# Fitting a minibinder to a bacterial four helix bundle protein

A helical protein surface poses a mixed chemical problem. Nonpolar side chains lie next to charged ones, and a binder must cover the surface while compensating for the water it strips from polar groups. The target here is a bacterial four helix bundle protein, and the binder is a helical miniprotein of 89 residues.

Target sequence: MTDLRTHRDLDVWKLSVDWVEAVYRCSVSWPSDERFGLISQVRRSAVSVAANIAEGAGRNGTGEFFHFLGVARGSLAEVETHLLIAARLGYLTTDNLQPLLADMERIGRMLSALSTRLKQRRHD

Starting binder: DDEIEEFLEENEDEDLQEQAFKLFMAFAKLFKIIISNGKDSKNRKAIGEIIKLLKKLLDKIEENDEKAEETAEELRKKLKDFYEEIKKQ

Structure prediction before any mutation:
Amino acid sequence: MTDLRTHRDLDVWKLSVDWVEAVYRCSVSWPSDERFGLISQVRRSAVSVAANIAEGAGRNGTGEFFHFLGVARGSLAEVETHLLIAARLGYLTTDNLQPLLADMERIGRMLSALSTRLKQRRHD
Amino acid sequence: DDEIEEFLEENEDEDLQEQAFKLFMAFAKLFKIIISNGKDSKNRKAIGEIIKLLKKLLDKIEENDEKAEETAEELRKKLKDFYEEIKKQ
């Protein structure tokens, strides 16, 4: 059963890595006054999503993986807040915001599905 | 050429935000190799240590901490050592 879990972990993690790159790229043009504010905050939170997925997938403990997926979902919510603020401040256009939010919705659904499957395996 | 070696190269013209991104991408590529080879359990401690350093680096960049460059160098060395270890496995 190792290959099936590894396959699904890789899918959500690969999507999250591509999305982190998109977050970095969209924030390059934001005002330099935000370098240690919103730019740093959004980039840190985005990396935290991918990093916690990776850390959870590297664990053999059933509860540990579930825990790290929860942390990753929390970091997604932080990034959403940062992106919405950036959009309201005019740093990010609607055309650039929407693909990022769409990817975040997909990542979130995949994390929820993984969490549900982890609960079911514990009962089997 | 291996993209991992490219991401681990030091470039003095890049700011710390770009360096942090490249180091994250190097980790991302290494992690993909480990998962694909079924070696994630064997390398669990090294993965955790690298993630801690990456999070520390990003915190120091956000704080504009002058020690952020030292943390980036520590992370780069850890990633290089880890890459060499993975090649032996």

All structures and binding outcomes below are computed predictions, and none has been measured. Each design adds one mutation to the current lead, which is initially the starting binder.

## Design 1: E62V

Binder Glu62, on helix 3, rests against target Ser40 and forms a salt bridge with target Arg44. Can E62V be made without losing binding?

Yes, binding is predicted to improve, and this design becomes the current lead. Val62 contacts target Ser40, Gln41 and Arg44, while binder Gln17 loses its hydrogen bond to target Ser40. In this background, the added packing may make up for the lost salt bridge.

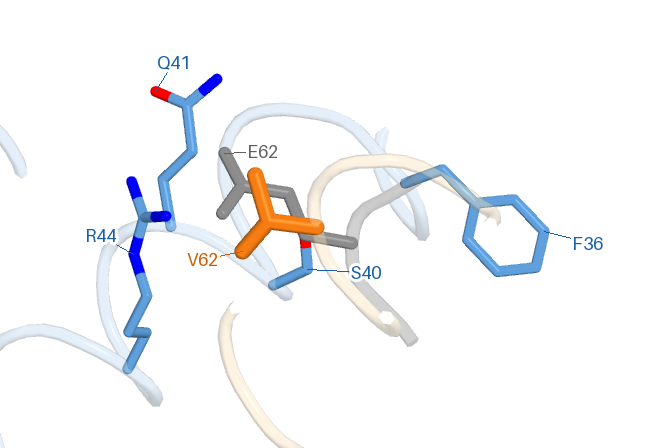
E62V is shown with the old side chain in gray, the new one in orange, and target Phe36, Ser40, Gln41 and Arg44 in blue. Here and below, any dashes link polar atoms that lie close in one sampled model; the discussion ignores those that don't recur across predictions.

## Design 2: D40N

Binder Asp40, on helix 3, forms a salt bridge with target Arg5. Does D40N make the binder bind better?

Yes, predicted binding goes up, and the mutation joins E62V in the current lead. Asn40 trades the salt bridge for a hydrogen bond to the backbone of target Ala57. An amide can donate a hydrogen bond where a carboxylate cannot, which may explain the gain, even though binder Lys32 now sits near the positive charge of target Lys14.

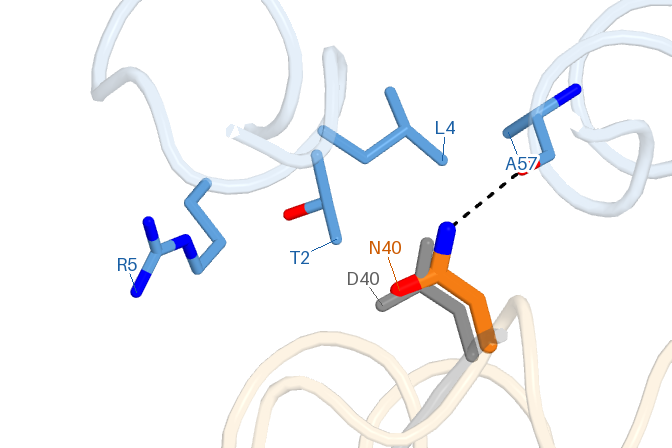
D40N is shown with target Thr2, Leu4, Arg5 and Ala57.

## Design 3: F24L

Binder Phe24, on helix 2, lies against target Val17, Val20, Val47 and Ala50. Does F24L compromise binding relative to the current lead?

Yes, predicted binding is far worse, so Phe24 stays. Leu24 reaches target Val20 and Val47 but loses Val17 and Ala50. Leucine is also hydrophobic, but it seems too small to fill this nonpolar patch.

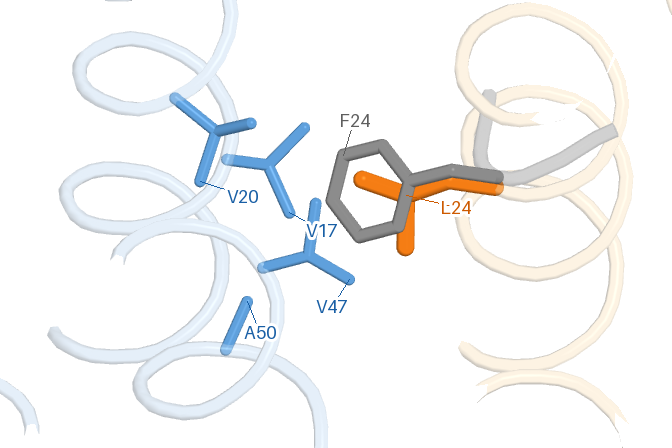
F24L is shown with target Val17, Val20, Val47 and Ala50.

## Design 4: S41T

Binder Ser41, on helix 3, hydrogen-bonds to target Asn60. After S41T, how well does the binder bind?

It is predicted to bind about as well as before, and Ser41 is kept. Thr41 only grazes target Gly58 and Asn60, which suggests that the lost hydrogen bond is worth little.

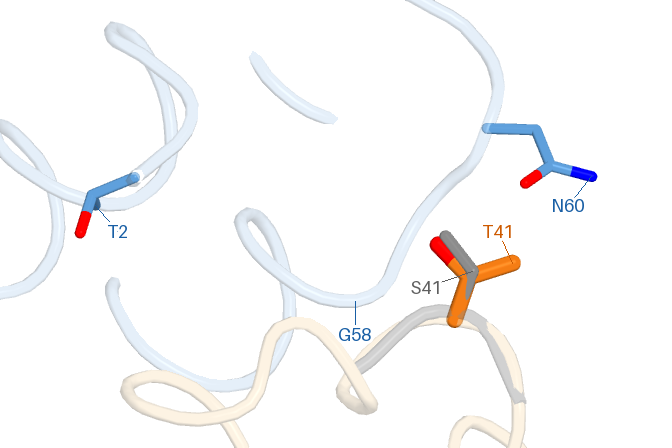
S41T is shown with target Thr2, Gly58 and Asn60.

## Design 5: V62E

Binder Val62 contacts target Ser40, Gln41 and Arg44. Is it true that restoring glutamate with V62E would impair recognition?

No, predicted recognition stays steady, and the current lead keeps Val62. Glu62 touches target Ser40 and regains its salt bridge to target Arg44, but binder Asp59 loses its own bridge to that arginine. Binder Gln17 also exchanges hydrogen-bond partners. These trades may cancel, and valine's earlier advantage does not reappear with D40N present.

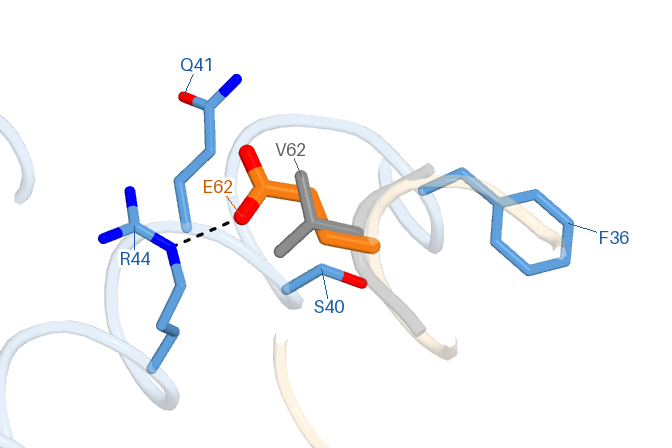
V62E is shown with target Phe36, Ser40, Gln41 and Arg44.

## Design 6: F27Y

Binder Phe27, on helix 2, sits against target Ala54. Can F27Y be introduced at no cost to binding?

No, binding is predicted to drop, so Phe27 remains. Tyr27 still meets target Ala54, but binder Asn40, Arg44 and Ile51 lose their contacts with target Ala57, Gly58 and Ala54, respectively. Accommodating the added hydroxyl may shift the binder's helix 3.

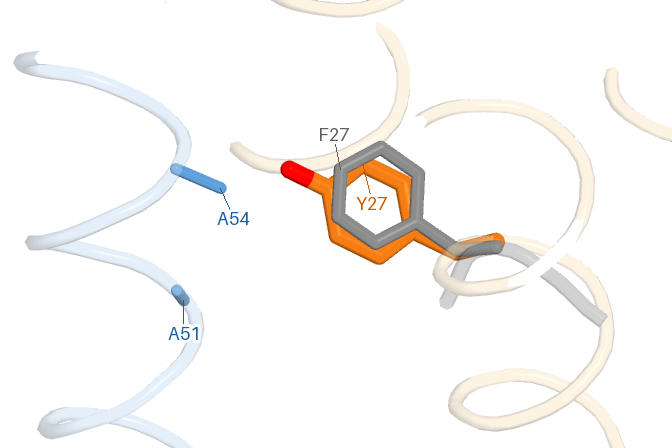
F27Y is shown with target Ala51 and Ala54.

## Design 7: L54I

Binder Leu54, on helix 3, contacts target Val47. Does L54I strengthen binding?

No, predicted binding stays about the same, and Leu54 is retained. Ile54 only brushes target Val47, while binder Glu18 gains a salt bridge with target Arg25. Either the leucine contact matters little or the new bridge offsets its loss.

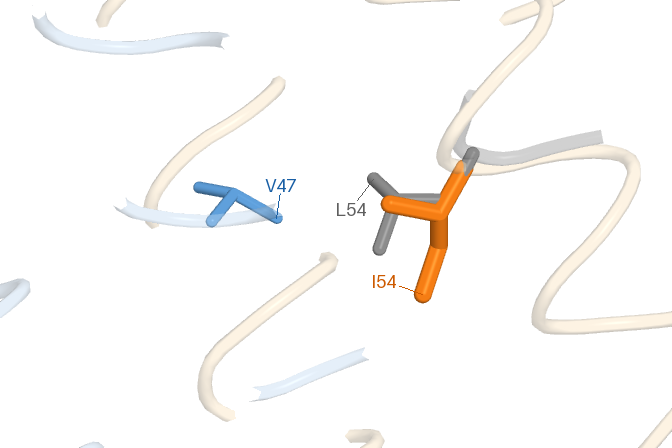
L54I is shown with target Val47.

## Design 8: S41A

The current lead still has the hydrogen bond from its Ser41 to target Asn60. Does S41A, which removes the hydroxyl, compromise binding?

No, the prediction roughly matches the current lead, which is unchanged. Ala41 makes only glancing contact with target Asn60. Together with the threonine result, this suggests that the hydrogen bond is dispensable.

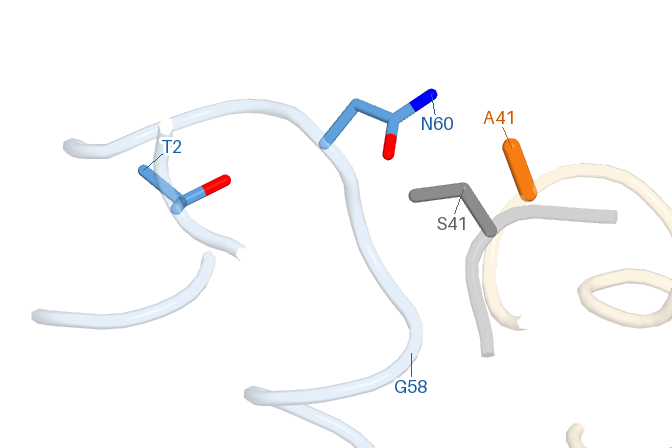
S41A is shown with target Thr2, Gly58 and Asn60.

## Design 9: F21M

Binder Phe21, on helix 2, rests on target Glu21 and Tyr24. How well does the binder bind after F21M?

It is predicted to bind far less well, so Phe21 stays. Met21 touches the same target residues, so the contacts do not explain the drop. A flat, rigid ring may fit against target Tyr24 better than a flexible thioether chain does.

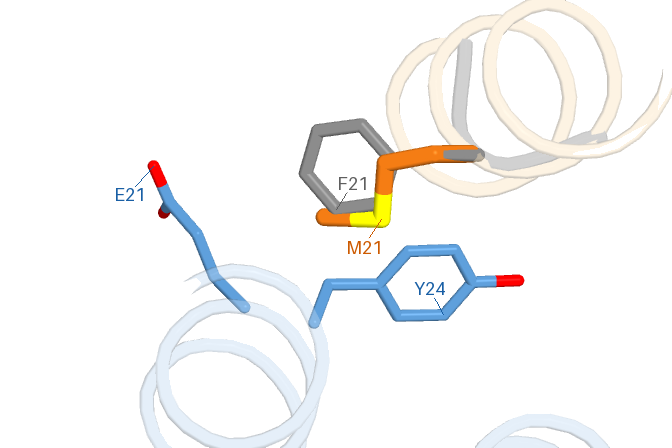
F21M is shown with target Glu21 and Tyr24.

## Design 10: Q17N

Binder Gln17, on helix 2, touches target Ser40 and hydrogen-bonds to target Arg43 and the backbone of target Arg35. Is it true that Q17N would impair recognition?

No, modelled recognition holds steady, and Gln17 is kept. The shorter Asn17 scarcely reaches target Tyr24, Arg35, Ser40 and Arg43. Water may replace the lost hydrogen bonds at little cost.

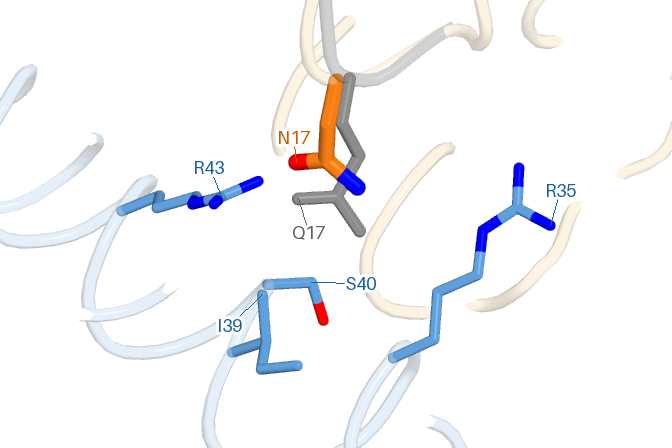
Q17N is shown with target Arg35, Ile39, Ser40 and Arg43.

## Design 11: K32E

Binder Lys32, on helix 2, touches target Trp13 and lies close to target Lys14. Can K32E be made without sacrificing binding?

Yes, binding is expected to improve, and the current lead now carries K32E alongside E62V and D40N. Glu32 lies against target Lys14 and forms a salt bridge with it. Replacing repulsion with attraction is the likely reason for the gain. Among other shifts, binder Ala28 gains a backbone hydrogen bond to target Trp13, while binder Lys55 loses a salt bridge with target Glu55.

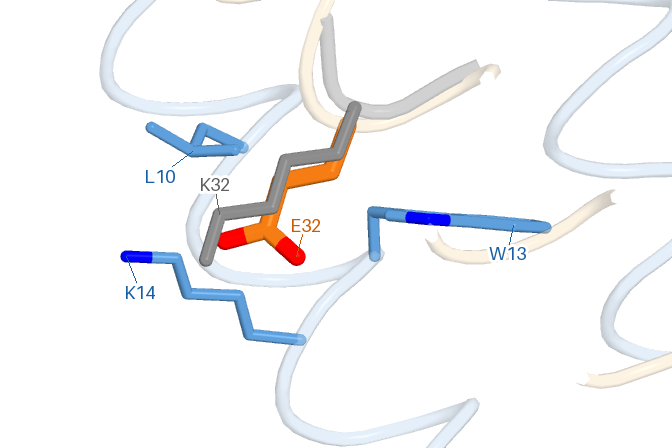
K32E is shown with target Leu10, Trp13 and Lys14.

## Design 12: Q17S

Binder Gln17 now leans on target Arg43 and hydrogen-bonds to it. Does Q17S improve binding?

No, computed binding is about the same, so Gln17 remains. Ser17 keeps the hydrogen bond without the packing. As with asparagine, a shorter polar side chain appears sufficient.

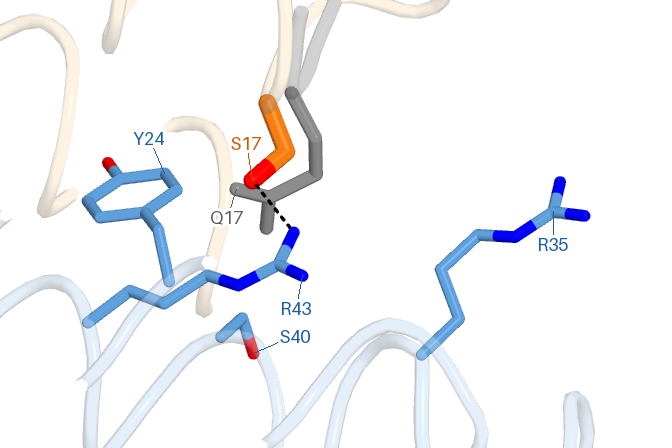
Q17S is shown with target Tyr24, Arg35, Ser40 and Arg43.

## Design 13: I51V

Binder Ile51, on helix 3, contacts target Ala51, Ala54 and Glu55. Does I51V weaken binding relative to the current lead?

No, the two are comparable in the prediction, and Ile51 stays. Val51 keeps target Ala51 and Glu55 but loses Ala54. Binder Ile47 picks up that contact, which may compensate for the smaller side chain.

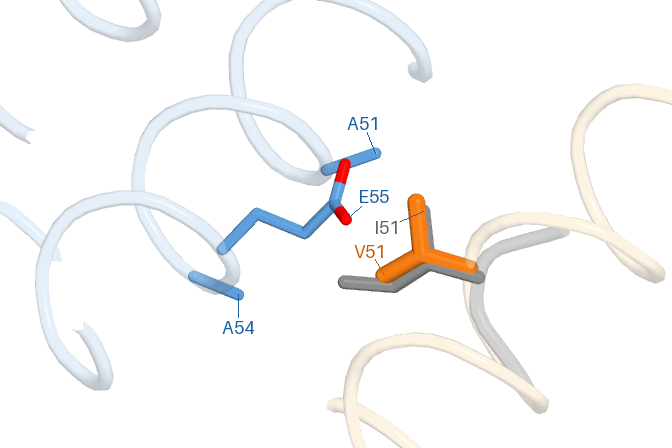
I51V is shown with target Ala51, Ala54 and Glu55.

## Design 14: G48A

Binder Gly48, on helix 3, just skims target Glu55. After G48A, how strong is binding?

It is expected to be much as before, and Gly48 is retained. Ala48 makes only faint contact with target Glu55 and Arg59. There seems to be room for a methyl group, but little for it to press against.

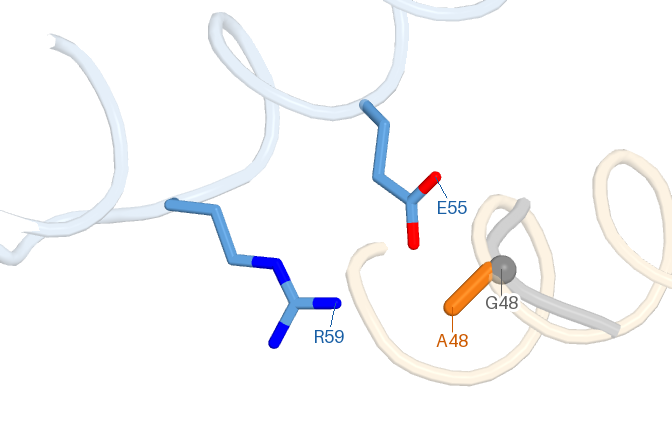
G48A is shown with target Glu55 and Arg59.

## Design 15: L58G

Binder Leu58, on helix 3, lies against target Arg44 and Val47. Is it true that L58G would impair recognition?

No, predicted recognition is about level, and the current lead keeps Leu58. Gly58 hardly reaches target Arg44, and binder Leu54 loses contact with target Val47. Glycine also tends to destabilize helices, so the tolerance suggests that this packing contributes little.

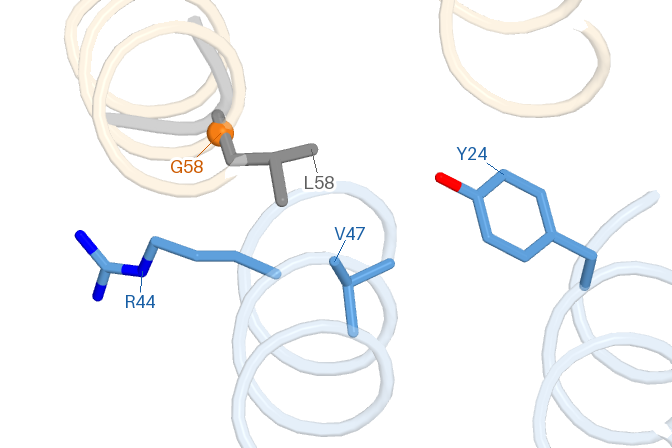
L58G is shown with target Tyr24, Arg44 and Val47.

## Design 16: F31R

Binder Phe31, on helix 2, contacts target Trp13, Ala54 and Ala57. Can F31R be made without losing binding?

Yes, binding is predicted to hold steady, though the mutation is not carried forward. Arg31 still contacts target Trp13 and Ala54 and forms a salt bridge with target Asp9, which also gains a hydrogen bond from binder Asn40. Arginine's long side chain probably replaces some ring packing, with the polar contacts making up the rest.

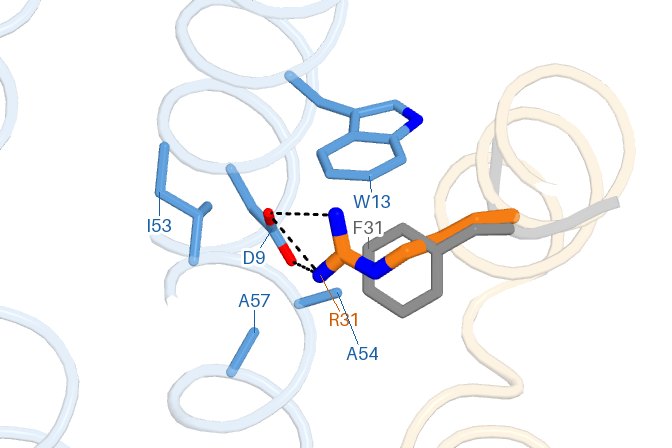
F31R is shown with target Asp9, Trp13, Ile53, Ala54 and Ala57.

## Design 17: L58Q

Binder Leu58 still rests on target Arg44 and Val47. Does L58Q make binding stronger?

No, predicted binding is about the same, and Leu58 stays. Gln58 keeps both contacts and adds a hydrogen bond to target Tyr24, while binder Ile51 and Leu54 lose contact with target Ala51 and Val47, respectively. Since glycine is also tolerated, this position seems permissive.

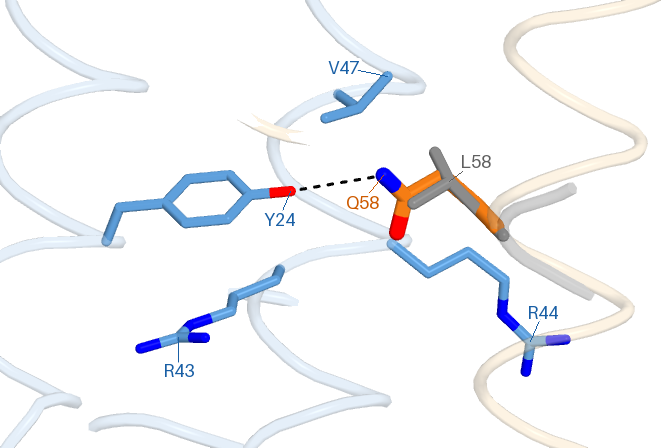
L58Q is shown with target Tyr24, Arg43, Arg44 and Val47.

## What this target wants from a binder

The best overall is design 11, which combines E62V, D40N and K32E. Its interface is modelled with confidence, and its predicted binding is far better than that of the starting binder.

Final binder: DDEIEEFLEENEDEDLQEQAFKLFMAFAKLFEIIISNGKNSKNRKAIGEIIKLLKKLLDKIVENDEKAEETAEELRKKLKDFYEEIKKQ

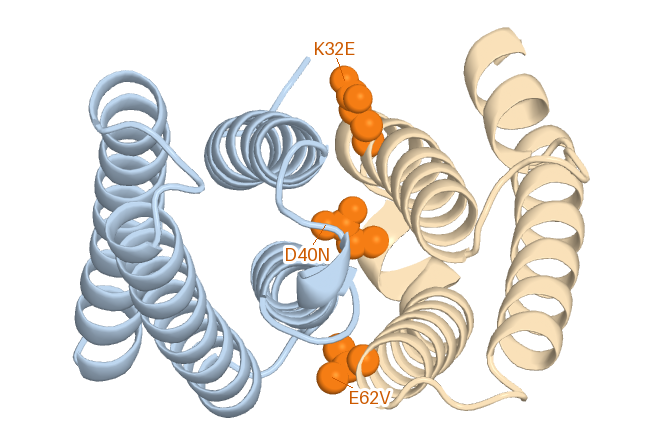
The final complex is shown with the target in pale blue, the binder in pale orange, and the side chains changed by K32E, D40N and E62V as orange spheres.

The predictions favor an interface carried by phenylalanines on the binder's helix 2. Phe21 meets target Glu21 and Tyr24, Phe24 covers target Val17, Val20, Val47 and Ala50, and Phe27 lies against target Trp13 and Ala54. Even seemingly conservative replacements are best avoided here: F21M and F24L carry large predicted costs, and F27Y a clear one.

Around these rings, the predictions favor a negative side chain at binder position 32, facing target Lys14, and a neutral amide at binder position 40. Valine suits binder position 62, although glutamate does about as well once Asn40 is present. A salt bridge alone does not guarantee a predicted gain.

Binder positions 17, 41, 48, 51, 54 and 58 tolerate the individual mutations tried, and position 31 accepts an arginine that keeps contact with target Trp13. The predictions allow variety at these sites, while favoring a binder that keeps Phe21, Phe24 and Phe27 and avoids placing a positive charge beside target Lys14.